# Antibody substitutions against a fish RGS domain

The surface this antibody covers on its target, an RGS domain-containing protein from ray-finned fish (Actinopterygii), is mostly helical and rich in charged side chains, with a phenylalanine on a loop among them.

Target sequence: MESENSLEVPERSGRPTPHEAQEWGRSLEALLSHHNGIQAFRSFLRSEFSEENIEFWVACQDYRATKSAAKVVPKARKIYSEYISIQAPKEINLDSQTREAITHSLAHPTMCCFNAAQRRVYSLMEKDSYPRFLKSQMYQDLIGSGQR

Starting antibody Fv: VH: DVQLQESGPSLVKPSQTLSLTCSVTGDSISKGLWSWIRKFPGNRLEYMGYVKSTGKTHYNPSLKSRISITRDTSKNQYYLDLNSVTTEDTATYYCANSNARYWGQGTLVTVSA VL: DIVLTQSPATLSVTPGNSVSLSCRASQSVGNYLHWYQQKSHESPRLLIKYASTLESGIPSRFRGRGRGTRFRLSINSVETEDFGMYFCQQSETRTLTFGGGTKLEIK

This is the structural model for those sequences.
Amino acid sequence: MESENSLEVPERSGRPTPHEAQEWGRSLEALLSHHNGIQAFRSFLRSEFSEENIEFWVACQDYRATKSAAKVVPKARKIYSEYISIQAPKEINLDSQTREAITHSLAHPTMCCFNAAQRRVYSLMEKDSYPRFLKSQMYQDLIGSGQR
Amino acid sequence: DVQLQESGPSLVKPSQTLSLTCSVTGDSISKGLWSWIRKFPGNRLEYMGYVKSTGKTHYNPSLKSRISITRDTSKNQYYLDLNSVTTEDTATYYCANSNARYWGQGTLVTVSA
Amino acid sequence: DIVLTQSPATLSVTPGNSVSLSCRASQSVGNYLHWYQQKSHESPRLLIKYASTLESGIPSRFRGRGRGTRFRLSINSVETEDFGMYFCQQSETRTLTFGGGTKLEIK
Repeated sequence: MESENSLEVPERSGRPTPHEAQEWGRSLEALLSHHNGIQAFRSFLRSEFSEENIEFWVACQDYRATKSAAKVVPKARKIYSEYISIQAPKEINLDSQTREAITHSLAHPTMCCFNAAQRRVYSLMEKDSYPRFLKSQMYQDLIGSGQR
Repeated sequence: DVQLQESGPSLVKPSQTLSLTCSVTGDSISKGLWSWIRKFPGNRLEYMGYVKSTGKTHYNPSLKSRISITRDTSKNQYYLDLNSVTTEDTATYYCANSNARYWGQGTLVTVSA
Repeated sequence: DIVLTQSPATLSVTPGNSVSLSCRASQSVGNYLHWYQQKSHESPRLLIKYASTLESGIPSRFRGRGRGTRFRLSINSVETEDFGMYFCQQSETRTLTFGGGTKLEIK
């Protein structure tokens, strides 16, 4: 089931309405609860070459939702090689202790082994990128503030 | 609004290190992405590299072993160091923010014996 | 690296006429293609982002089109302040690259 670990979120509902986009402004949680919100935020993060943060967050959501025991280890290792290992292609910003804890868990990964890393990435987005996204022309266009 | 201003020497000798400062007002360099770009004689632009809010950098591979981009968040400044320059590094150097909406005015650096 | 090839290198036009500038990418950049204007003694100015989105404050006579490997910038009814250099730039990859530029000059 490689598609569940896809880093590209498909465009399902087309362009969001201004009302939908305005709801994203209530919290990062609201933004991330809707796939159009995730796509808009990913586009913003890509403009700052920080899309690994949202991609990792989404991958962790998918990992935690894994129902097949046979898929847990392959998914955990894929997340590790893509986002966690030193010099990973999409390496996220982690302290050494968090990275080492994940490294040690790879032989027998639990469903919660990425939770601390996911919370750190969420906090980084909430404190840095999310406020900037809300002020961006991209977001302002979506909520219609450029309309007269 | 965001303003960027380059400063540094206008003349550098070959084999030396070219060092430039970008001073930023109206935004914090601890957030977002901050870049160096240069324009050669003959109007060719080259994107040199950037530093992200996390402190991670990406450099143009053509400059890889020679370039360093660093920052001092307490001064709201970020820096370009280009080692072992040659006359081919003569260019106007610009600093710019992540979406390149805001650019510095540019500073001409001549590399000449 | 992704090479952007701009044509023509120089384009002479009488004010009031319209022009179209070309940018071709060596591989697909999706819509991650942006256009800049640079007048003499000025810094580059962003005109068009993501192939077709006009940057705030840019006159509507500027229009971008394209996707993938082929892009165009159109200027309807060129004004005297439009003369200068025009560059395309891709952000599909982390190694951002510029085209060689088109000089727009008075005929």

Numbering runs sequentially along each chain. Antibody residues are marked VH or VL, and unmarked residues belong to the target. All structures and outcomes here come from a structural model, so they are probable predictions that no experiment has checked.

At the start, F49 lies against VH L33, VH Y50, VL R94 and VL L96. Salt bridges join VH K52 to E52, VL R94 to E51 and E52, and VL E92 to R46, while VH S53 hydrogen-bonds to D128. Each variant is made from the best design so far and compared with it.

1. What does VH S98N in CDR-H3 do? It is predicted to impair binding. The serine only grazes E48, and with the larger, polar asparagine the model cannot place the antibody reliably, leaving no new contacts to explain the result. The serine stays.

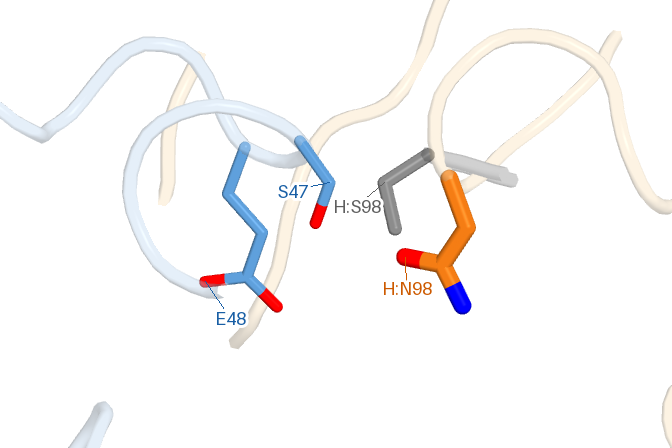
VH S98N is shown near S47 and E48, with the old side chain gray, the new one orange and target residues blue. Throughout, dashed lines are the polar contacts of just the one model drawn; the text goes by what most predictions agree on, which may be fewer bonds.

2. How does leucine fare at the same position, as VH S98L? This variant is far more likely to bind, by the model. Where serine brushes E48, leucine rests against F49, and its hydrocarbon side chain probably suits the aromatic ring. The antibody also shifts: the VH G32 backbone gains a hydrogen bond to D128, and VH K56 loses one to the E91 backbone. VH S98L is carried forward.

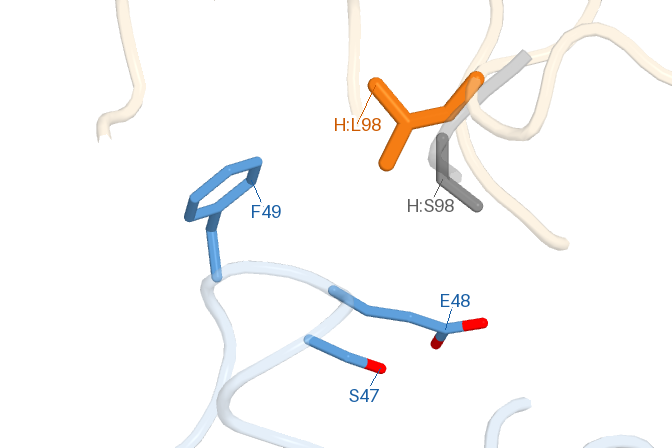
VH S98L is shown with S47, E48 and F49.

3. What happens when VH L33N, VL T53K and VL S91V are combined? The model predicts impaired binding, and none is kept. In CDR-H1, VH N33 replaces packing against E48 with a hydrogen bond. The faint contact of VL position 53 moves from Q137 to D141, and the VL V91 backbone bonds to R46. Elsewhere, the VH K31 backbone gains a bond to R132 while VH G32 loses its bond to D128. The new hydrogen bonds may not repay what is lost, but no single substitution can be blamed.

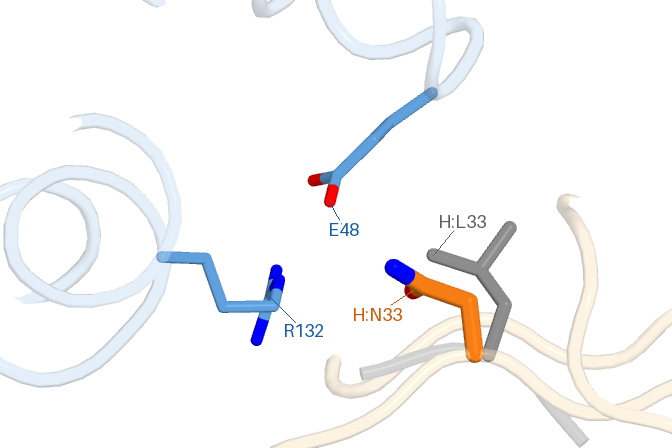
VH L33N is shown with E48 and R132.

4. Does exchanging one positive residue for another in CDR-H1, VH K31R, matter? Predicted binding is essentially unchanged. Both side chains only skim K127, D128 and R132, which suggests that neither contributes much. The lysine remains.

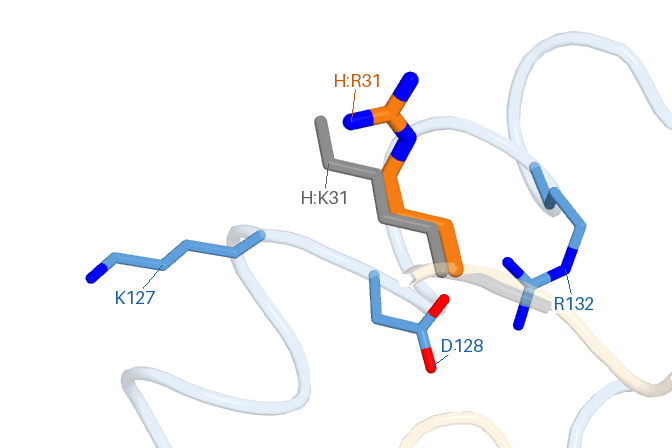
VH K31R appears beside K127, D128 and R132.

5. What comes of making VH L33M, VH Y50H and VH S53E together? By the model, the antibody is much less likely to bind. The original residues pack against E48, pack against F49 and hydrogen-bond to D128, respectively, whereas the variant has no dependable placement. Glutamate might repel D128, and histidine offers F49 a smaller, more polar ring, but these effects cannot be separated. All three substitutions are dropped.

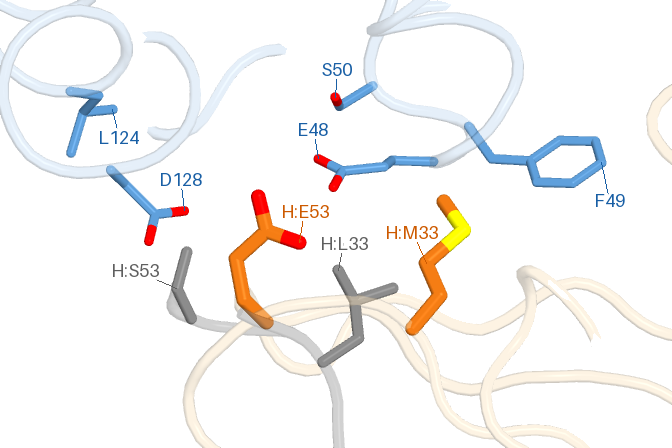
VH L33M and VH S53E are shown with E48, F49, S50, L124 and D128.

6. How does VH K31R fare alongside VL K49S and VL E92D? The set is predicted to improve binding, and all three are carried forward. The contacts do not show why. VH R31 still skims the same residues, framework position VL 49 has no lasting target contact either way, and VL D92 in CDR-L3 keeps both the salt bridge and the backbone hydrogen bond to R46. Since VH K31R alone changes little, the gain probably involves one or both VL substitutions.

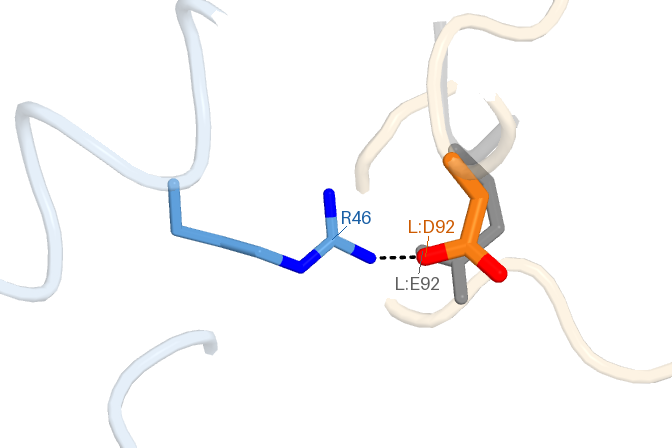
VL E92D appears beside R46.

7. What is the effect of VL S91N in CDR-L3? It is predicted to impair binding severely. Serine lightly touches R46 and F49, and asparagine adds only a glancing contact with S47. There may be little room for a larger polar group here, though the contacts hardly account for so large a loss. The serine is retained.

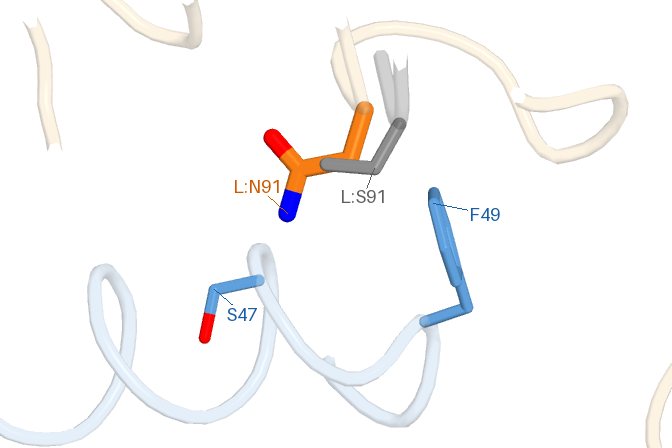
VL S91N is shown with S47 and F49.

8. What follows from three conservative substitutions, VH R101K, VL D92E and VL L96V? The variant is far less likely to bind, by the model, and is discarded. VH position 101 has no steady target contact with either residue. VL E92 keeps the salt bridge to R46 but lacks the backbone hydrogen bond, and VL V96 still meets F49. Meanwhile VL Y50 gains packing against M138, and VH T54 loses it against L124. The shorter valine may fit F49 less snugly, but its share of the loss is unknown.

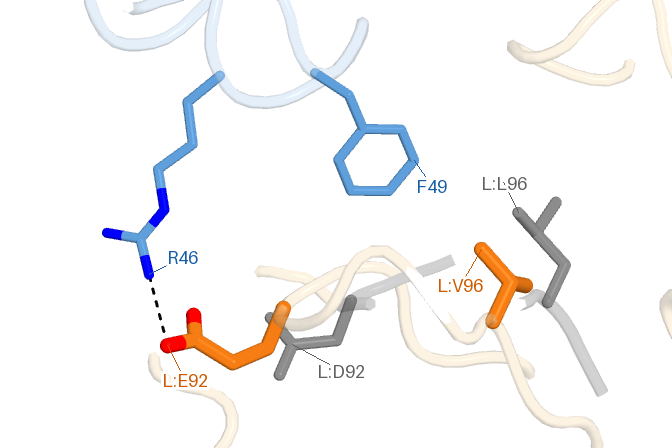
VL D92E and VL L96V are shown with R46 and F49.

9. What does a proline in CDR-H3, VH A100P, do? The model expects it to improve binding, so it joins the best design so far. Neither alanine nor proline makes sustained contact with the target. Proline restricts the backbone and might steady the loop carrying VH L98, an inference the contacts cannot confirm.

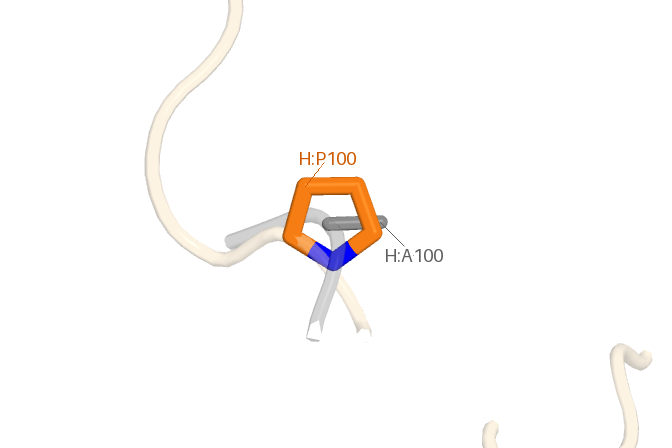
VH A100P is shown with no target residue close enough to draw.

10. How do VH R31H, VH L33H and VL Y50T work in combination? They make binding less likely, by the model, and are not kept. VH H31 remains a marginal contact, while VH H33 keeps the packing against E48 and adds hydrogen bonds to E48 and R132. VH N99 also gains a bond to the S47 backbone. However, VL T50 loses the tyrosine's packing against S47, VL Y32 loses its own there, and VL T53 no longer rests against Q137. The lost VL packing plausibly outweighs the added polar contacts.

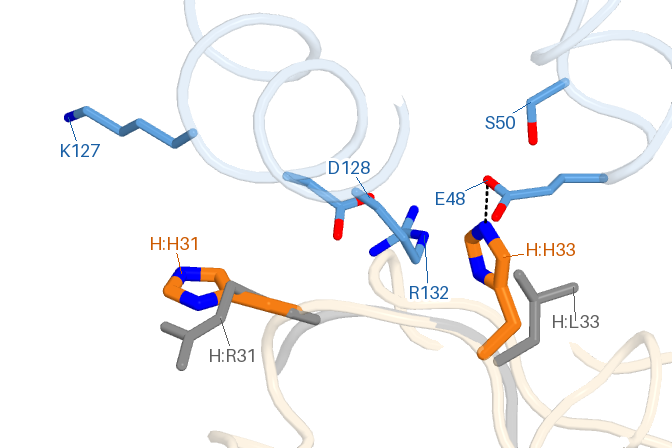
VH L33H and VH R31H appear with E48, S50, K127, D128 and R132.

11. What if VH R31K restores the starting lysine? The variant is about as likely to bind, by the model. Either residue just brushes K127, D128 and R132, again suggesting that the two are interchangeable here. The best design so far keeps its arginine.

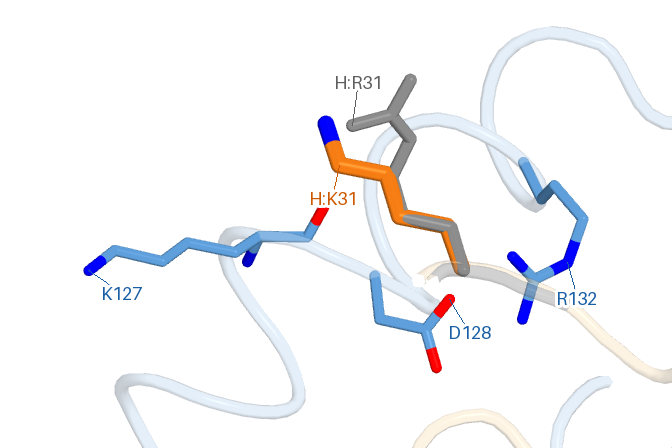
VH R31K is shown with K127, D128 and R132.

12. How does an aromatic ring in CDR-H2, VH K52Y, affect the design? It is predicted to impair binding. Tyrosine preserves the hydrogen bond to the F49 backbone and adds packing against that residue, but the salt bridge to E52 disappears and the antibody shifts. The charge pair appears to be worth more than the extra packing, and lysine stays.

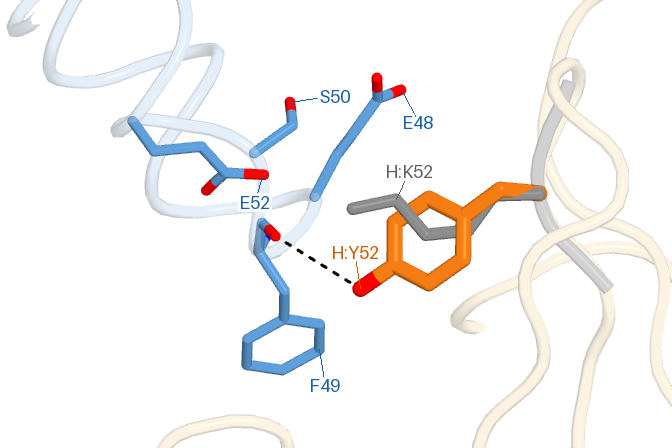
VH K52Y appears with E48, F49, S50 and E52.

13. What results from changing CDR-L3 with VL S91D, VL D92E and VL R94S? Binding becomes much less likely, by the model, which settles on no trustworthy arrangement of the complex. Beforehand, VL S91 grazes R46 and F49, VL D92 pairs with R46, and VL R94 lies against F49 and bonds to its backbone. Removing that arginine and adding a negative charge near the ring could both be costly, but neither is tested alone. The set is dropped.

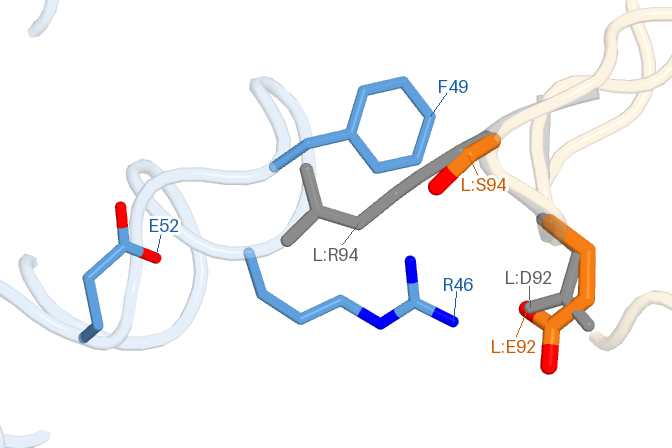
VL D92E and VL R94S are shown with R46, F49 and E52, with the variant overlaid on the earlier design's pose.

14. What about VL L96Y, further along CDR-L3? The prediction is a large impairment of binding. Leucine sits against F49, whereas the tyrosine variant cannot be positioned with confidence. A bulky, rigid ring with a hydroxyl group may not fit the space beside F49. Leucine is kept.

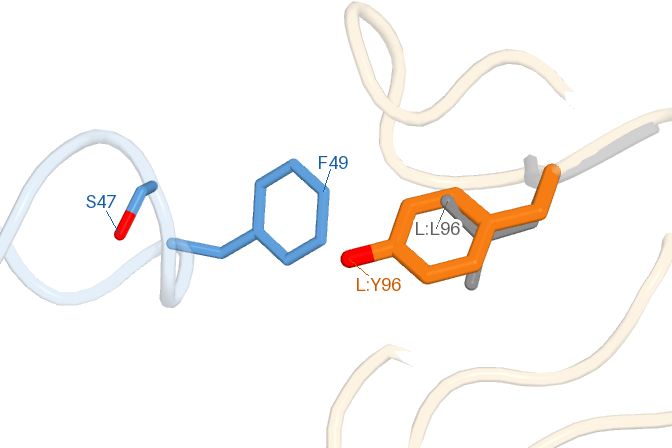
VL L96Y is shown with S47 and F49, with the variant overlaid on the earlier design's pose.

15. How does VH L33F in CDR-H1 compare? By the model, it is far less likely to bind, and it is not adopted. Phenylalanine packs against E48 as leucine does, and VH R31 gains packing against D128, but VH Y50 loses its packing against F49. The larger side chain may disturb the neighbouring fit even while preserving its own contact.

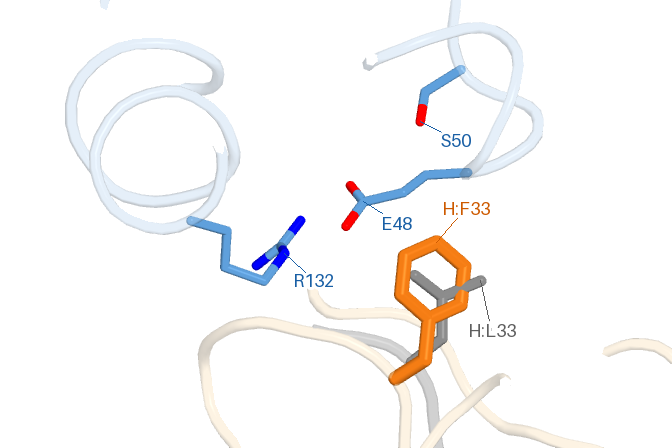
VH L33F appears with E48, S50 and R132.

The best design overall is variant 9, which carries VH K31R, VH S98L, VH A100P, VL K49S and VL E92D. By the model, it is far more likely to bind than the starting antibody, and its interface is predicted with confidence.

Final sequences: VH: DVQLQESGPSLVKPSQTLSLTCSVTGDSISRGLWSWIRKFPGNRLEYMGYVKSTGKTHYNPSLKSRISITRDTSKNQYYLDLNSVTTEDTATYYCANLNPRYWGQGTLVTVSA VL: DIVLTQSPATLSVTPGNSVSLSCRASQSVGNYLHWYQQKSHESPRLLISYASTLESGIPSRFRGRGRGTRFRLSINSVETEDFGMYFCQQSDTRTLTFGGGTKLEIK

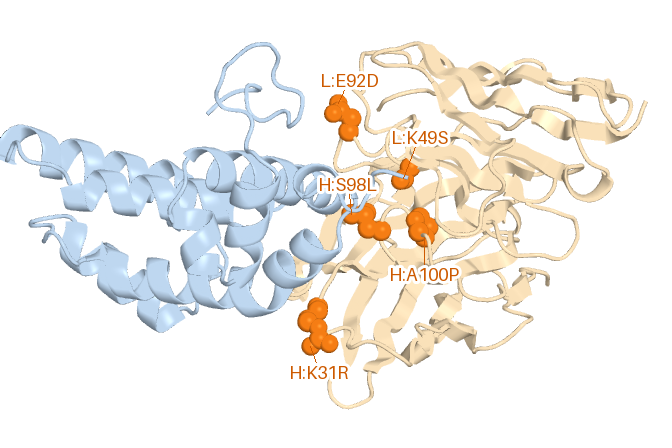
The whole final complex is shown with the target pale blue, the antibody pale orange and the side chains that differ from the start as orange spheres.

The predictions favor a binder that encloses F49, using leucines at VH 98 and VL 96, tyrosine at VH 50, and an arginine at VL 94 that also bonds to the F49 backbone. Around this core they favor matched polar partners: lysine at VH 52 for E52, an acidic residue at VL 92 for R46 (aspartate in the best design), and VH S53 and the VH G32 backbone for D128. VH L33 packs against E48, and VL Y32 and VL Y50 cover S47. Proline is favored at VH 100 despite having no steady contact, while VH 31 accepts lysine or arginine.

The predictions argue against aromatic replacements for the leucines at VH 33 and VL 96, asparagine at VH 98 or VL 91, and giving up the salt bridge from VH K52 to E52. Added hydrogen bonds are no assurance of better predicted binding when existing packing is lost along the way.